# A two-helix minibinder against a YCII-related protein

The starting design is a 64-residue minibinder that lays two helices against a YCII-related domain-containing protein from Rhodobacterales. Helix 1 supplies mostly hydrophobic contacts, and helix 2 mostly polar ones. All structures here are computer models, and the binding outcomes are predicted from them, not measured.

Target sequence: MTHWTVTFQDAPDMARVRADRARRDAHIAFVRAHPELQIGGALAMRPEQDFPGAIWNVEAASRDAVERLILRDPYYVASLRRYQITKWGRLPVTDAPVA

Starting design: NEAFMSPEERERARRWRREFARVLRSELRNLRANLAKATDEEDKADLRESIAQIERQLRELEAQ

Backbone model:
Amino acid sequence: MTHWTVTFQDAPDMARVRADRARRDAHIAFVRAHPELQIGGALAMRPEQDFPGAIWNVEAASRDAVERLILRDPYYVASLRRYQITKWGRLPVTDAPVA
Amino acid sequence: NEAFMSPEERERARRWRREFARVLRSELRNLRANLAKATDEEDKADLRESIAQIERQLRELEAQ
Repeated sequence: MTHWTVTFQDAPDMARVRADRARRDAHIAFVRAHPELQIGGALAMRPEQDFPGAIWNVEAASRDAVERLILRDPYYVASLRRYQITKWGRLPVTDAPVA
Repeated sequence: NEAFMSPEERERARRWRREFARVLRSELRNLRANLAKATDEEDKADLRESIAQIERQLRELEAQ
């Protein structure tokens, strides 16, 4: 099983998407349904906050599997959320805290 | 007016960007260490691509 990091850069209007109650509830349900997905600790964002991005850690067999999670997330809006998928992007060498 | 933020909101955004950059630098260190240990050529190619991605993200973030 391969470890992946996803980094997100959000446009300012993404704050409204994150604060929309129906979308937030759907996003929370989505995250709970996917145990392979962990949203980063120190950089975890409450949905209502106006911050410019997010970081995910994902265990998945392929890049395509990771991308499907990104695109199916109720928070995903193509015009507002950019993403980069990085293979082996987490904690390979040190005891650094989990983000 | 999306551009208008309170001083507090601007400071919070700057702090978040700094923390995001710190995480990206830590990830970069880890990727470089993994590359140094890797023996499989396909793994090395993947790690080099990942390193380049994180370097680009850092440049973009630091240009803000």

Each candidate mutates the binder and is compared with the current lead, initially the starting design.

## The N-terminal loop and the two helices

Binder E2, in the opening loop, has no lasting target contact, and D43, in helix 2, grazes target W88. Does E2K with D43H bind more tightly or more loosely than the current lead?

Prediction: More loosely. The model cannot place this candidate reliably, so contacts offer no explanation and neither mutation can be singled out.

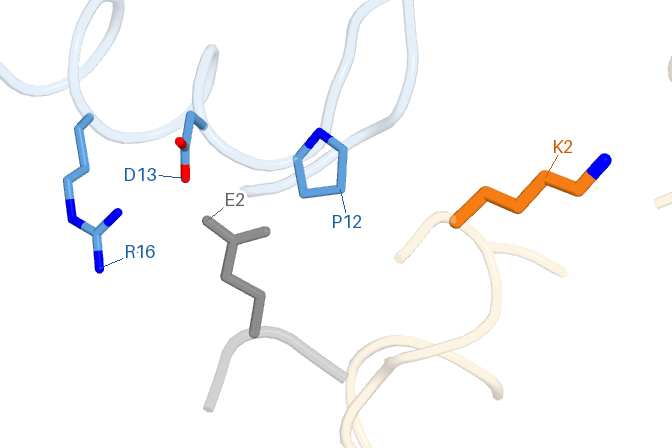
E2K, overlaid on the earlier pose near target P12, D13 and R16, with the old side chain gray, the new one orange and target residues blue. Only one of the repeated predictions is pictured each time, with dashes for its possible hydrogen bonds; the text counts only contacts that most of the models share.

In helix 1, F20 rests against target T7 and I55, and E27 against target G89. Is F20M with E27G a stronger binder, a weaker binder, or no change?

Prediction: A weaker binder, again with an uncertain pose. Losing the aromatic ring or adding a helix-destabilizing glycine could be responsible.

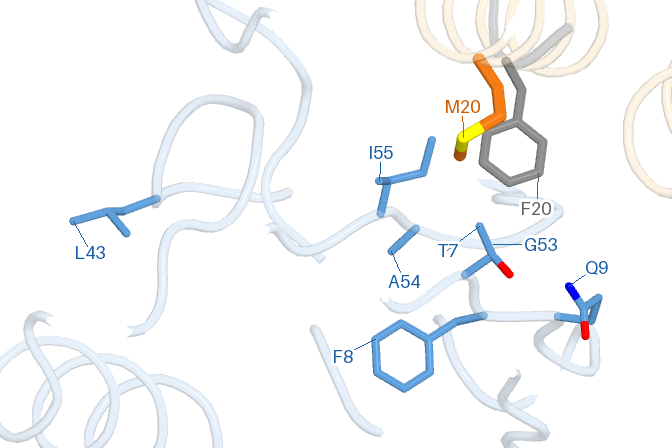
F20M near target T7, L43 and I55.

Binder E19, in helix 1, only brushes target L43. Does E19Y improve binding?

Prediction: Yes. The pose shifts, and the tyrosine lightly touches target G40, A42 and I55. An aromatic ring may suit this nonpolar patch better than a carboxylate, though such faint contacts explain little. E19Y is carried forward.

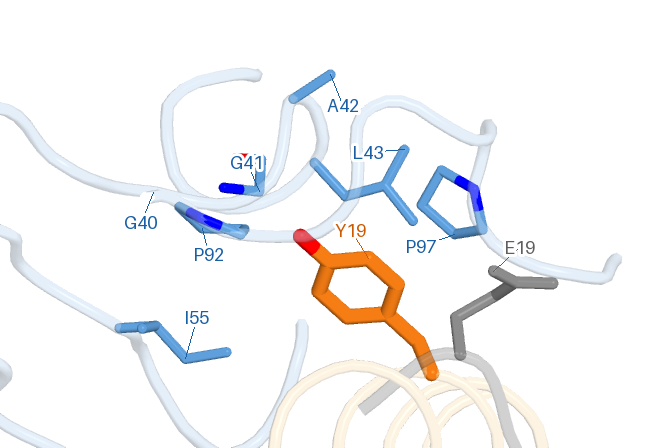
E19Y near target G40, A42, L43 and I55.

## Facing the target's F51 and W88

In helix 1, R12 lies against target D50, while E27 hydrogen-bonds to target T5 and touches G89. Does R12I with E27L compromise binding?

Prediction: No, it strengthens it. Binder I12 meets target F51, and L27 meets target T5 and W88, plausibly burying more hydrophobic surface. Binder N30 reaches target W88 as binder L47 leaves it, N34 reaches target L91, and D43 forms a salt bridge with target R90. Both mutations are kept, with the credit undivided.

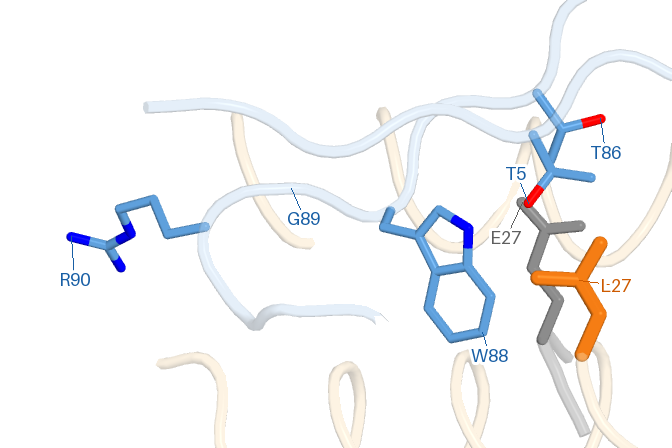
E27L near target T5, W88 and G89.

Binder I12 now touches target F51, and D43 pairs with target R90. What does I12R with D43S do to binding?

Prediction: It impairs it severely. The arginine forms a salt bridge with target D50, but the serine makes no stable contact. The new ion pair apparently cannot make up for giving up F51 and R90 together.

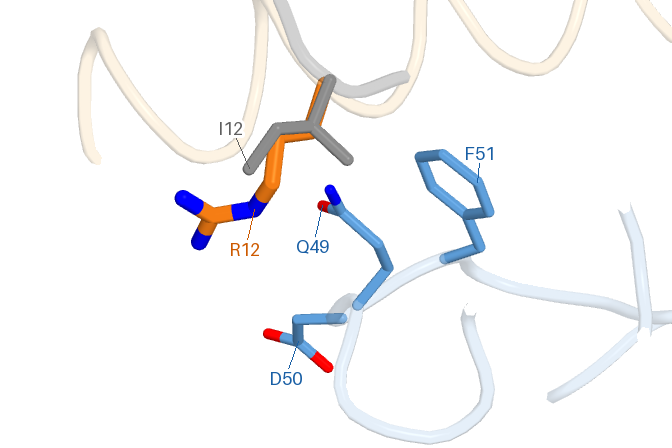
I12R near target Q49, D50 and F51.

Binder L27 sits against target T5 and W88. Does L27I bind more tightly or more loosely?

Prediction: More tightly. Isoleucine keeps target W88 and exchanges T5 for P97, while binder S26 also reaches P97 and binder Q53 settles against target T86. Branching closer to the backbone may fit this spot better. This candidate becomes the current lead.

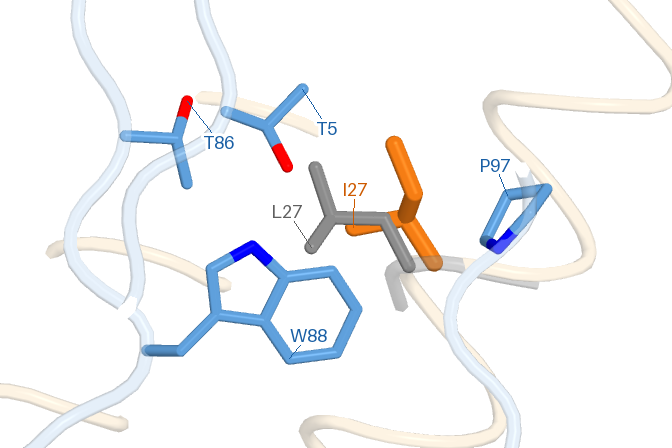
L27I near target T5, W88 and P97.

Binder V23, in helix 1, touches target I55 and P97. Is V23Q stronger, weaker, or no change?

Prediction: Essentially no change. Glutamine keeps I55, perhaps through its methylene groups, but loses P97. Binder S26 also leaves target P97, and Q53 nestles less closely against target T86, so these contacts seem dispensable. The lead keeps valine.

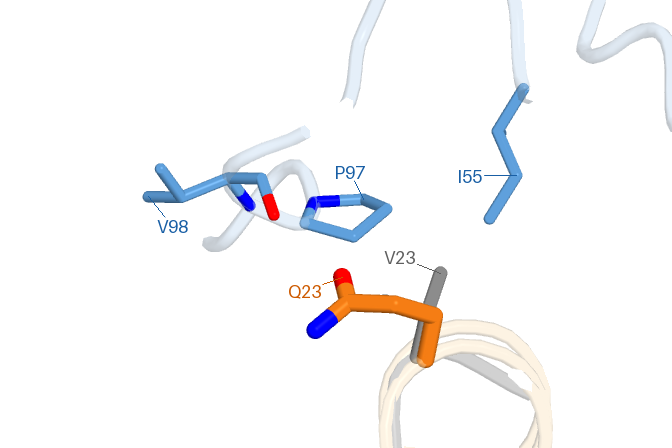
V23Q near target I55, P97 and V98.

In helix 1, R15 has no persistent partner, and I27 touches target W88 and P97. Does R15E with I27L improve binding?

Prediction: No, binding declines. The glutamate pairs with target R46 and touches F51, the leucine returns to target T5 and W88, and binder Y19 loses a contact with target A99. Undoing L27I could account for the decline, leaving the effect of R15E unknown.

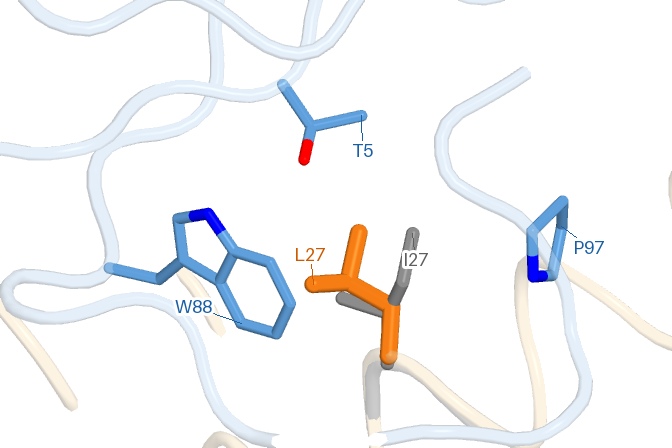
I27L near target T5, W88 and P97.

## Along helix 1

Binder A33 makes no regular contact with the target. Does A33R compromise binding?

Prediction: No, binding is intact. Arginine finds no partner either, as might be expected away from the interface. The lead is unchanged.

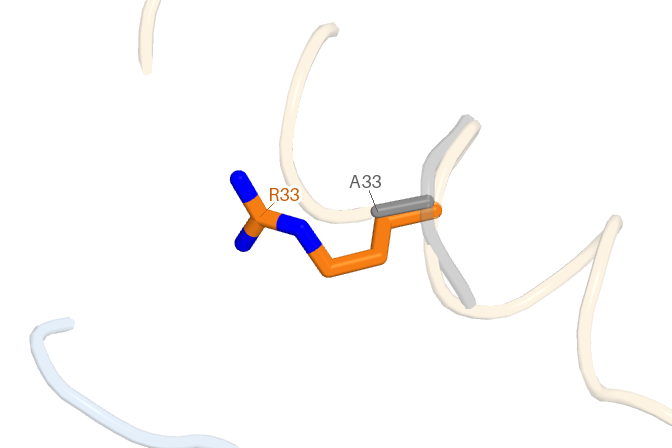
A33R, with no target residue close enough to draw.

Binder W16 spreads across target F51, P52, G53, A54 and I55. What does W16Y do to binding?

Prediction: It greatly impairs it. Tyrosine hydrogen-bonds to the backbone of target F8 but no longer reaches A54 or I55, and binder S26 leaves target P97. The hydrogen bond seems a poor substitute for the broad indole ring.

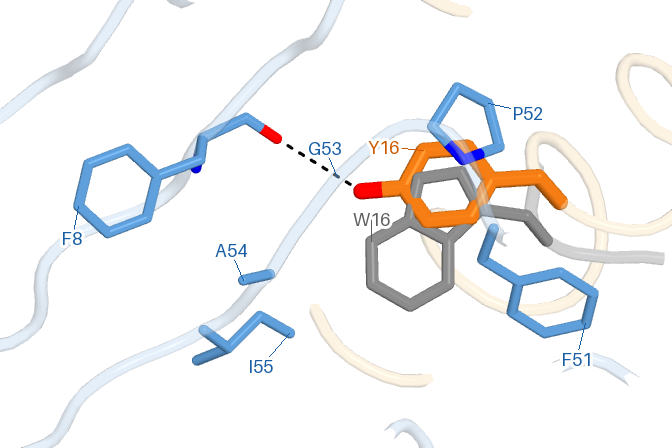
W16Y near target F8 and F51 through I55.

Binder L31 leans on target W88. Does L31I bind more tightly or more loosely?

Prediction: More loosely. Isoleucine still touches W88, binder N34 gains a hydrogen bond to that residue's backbone, and binder S26 leaves target P97. These contacts do not readily explain the decline; leucine's shape or greater helix propensity may matter.

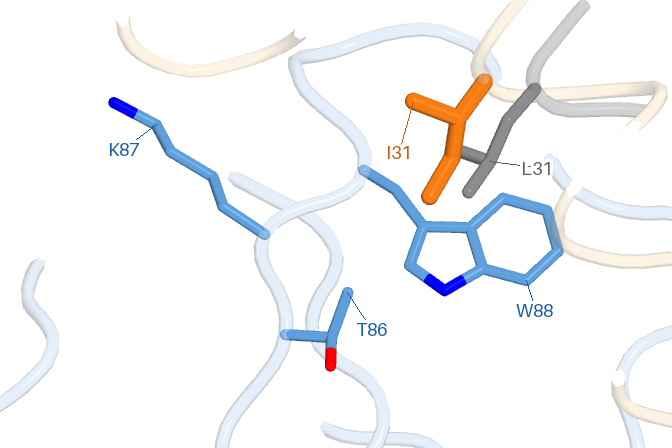
L31I near target T86, K87 and W88.

Binder A13 skims target P52, and V23 touches target I55 and P97. Is A13S with V23Q stronger, weaker, or no change?

Prediction: About the same. Serine still skims P52 and glutamine holds I55, while binder positions 23, 26 and 27 all lose target P97. Contact with that proline therefore seems unlikely to be the whole benefit of I27. Neither mutation is kept.

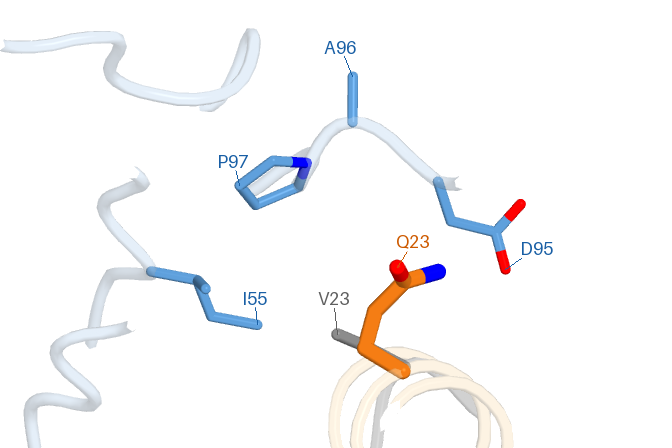
V23Q near target I55, D95 and P97.

Binder I12 rests on target F51. Does I12R alone improve binding?

Prediction: No, binding declines. Arginine lies against target Q49 instead, and binder I27 loses target P97. With D43 retained, this candidate isolates position 12 and suggests that hydrophobic contact with F51 is worth more than a charged side chain nearby.

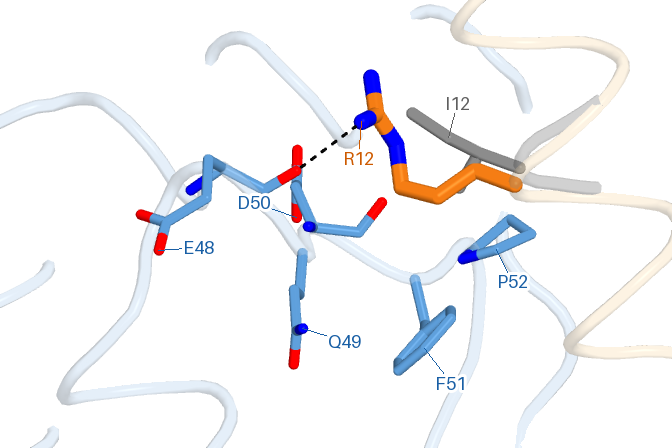
I12R near target Q49, D50 and F51.

## The target's strands and adjoining loops

Binder S50, in helix 2, hydrogen-bonds to the backbone of target K87. Does S50L compromise binding?

Prediction: Yes, severely, and no dependable pose emerges. Leucine's side chain cannot make that hydrogen bond, and its bulk may crowd the target strand.

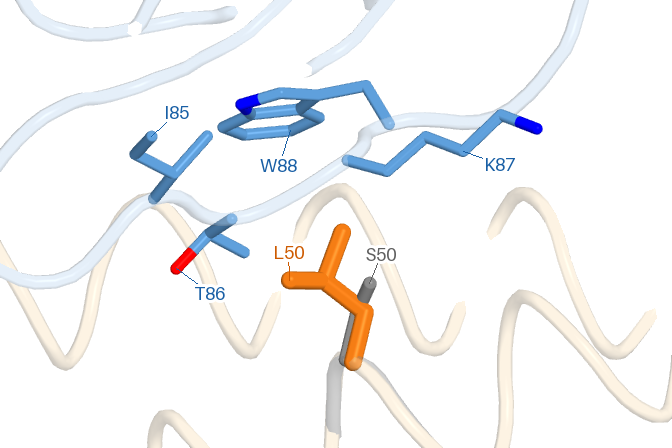
S50L, overlaid on the earlier pose near target T86, K87 and W88.

Binder E42, in helix 2, forms a salt bridge with target R90. What does E42D do to binding?

Prediction: It leaves it about unchanged. The shorter aspartate loses the bridge, and binder S26 leaves target P97. Neighboring binder D43 still pairs with R90, which may make E42 redundant. The lead keeps glutamate.

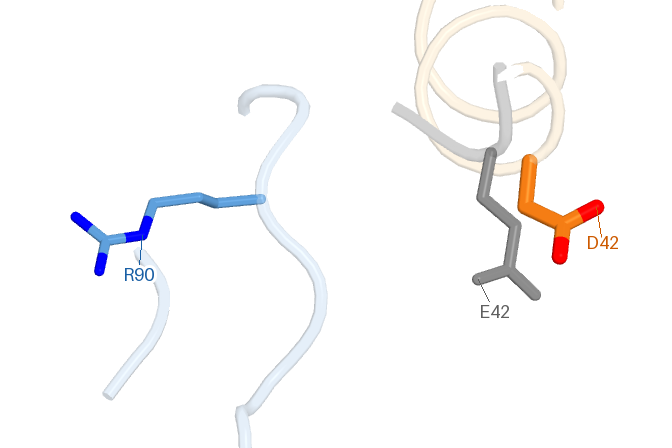
E42D near target R90.

Binder W16, in helix 1, covers target F51 through I55. Does W16F bind more tightly or more loosely?

Prediction: More loosely. Like tyrosine, phenylalanine keeps target F51, P52 and G53 but misses A54 and I55. Binder Y19 gains target G41, and binder I27 loses target P97. Both replacements suggest that a single ring is too small here.

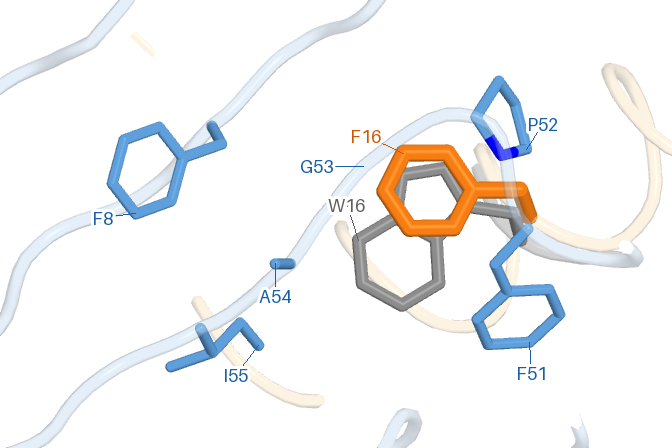
W16F near target F51 through I55.

Binder Q57, in helix 2, hydrogen-bonds to target T7 and lies against Q84. Is Q57F stronger, weaker, or no change?

Prediction: Much weaker. Phenylalanine keeps Q84 but cannot hydrogen-bond to T7, probably leaving that hydroxyl poorly satisfied. Binder W16 gains target A99, while S26 leaves target P97 and Q53 sits less snugly on target T86.

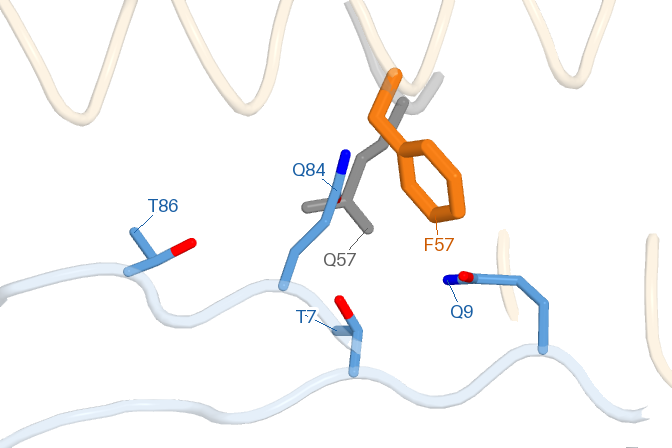
Q57F near target T7, Q9, Q84 and T86.

## What this target wants from a binder

The best design is the L27I candidate, which differs from the start by R12I, E19Y and E27I. It is predicted to bind far better than the start, with a confidently modeled interface.

Final design: NEAFMSPEEREIARRWRRYFARVLRSILRNLRANLAKATDEEDKADLRESIAQIERQLRELEAQ

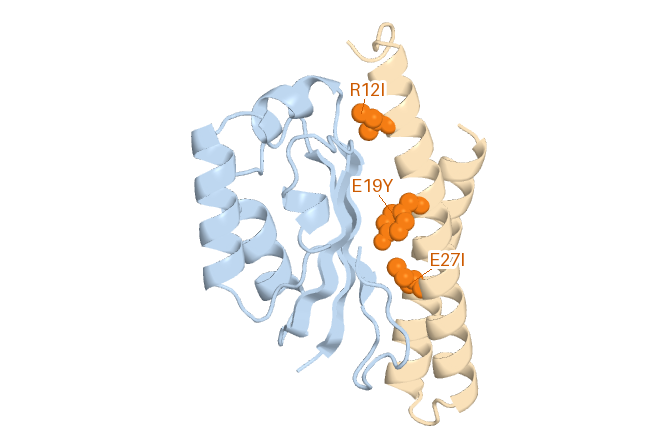
The final complex, with the target pale blue, the binder pale orange and side chains that differ from the start as orange spheres.

On helix 1, the predictions favor hydrophobic side chains of particular shapes: tryptophan at 16 across target F51 through I55, isoleucine at 12 against target F51, and tyrosine at 19, which ends up against target A99. Beside target W88, they favor isoleucine at 27 but leucine at 31. Binder F20 covers target T7 and I55, though it is never mutated alone.

On helix 2, they favor polar partners: a small serine at 50 for the backbone of target K87, and glutamine at 57 for target T7. Binder D43 opposite target R90 looks worth keeping, although it is only changed in pairs. Binder D46 and Q53 make untested polar contacts with target K87 and T86, respectively.

Positions 13, 23, 33 and 42 tolerate the replacements tried. The predictions argue against smaller rings at 16, arginine at 12, and bulky hydrophobic residues at 50 or 57, and a new salt bridge or hydrogen bond does not by itself signal a better design.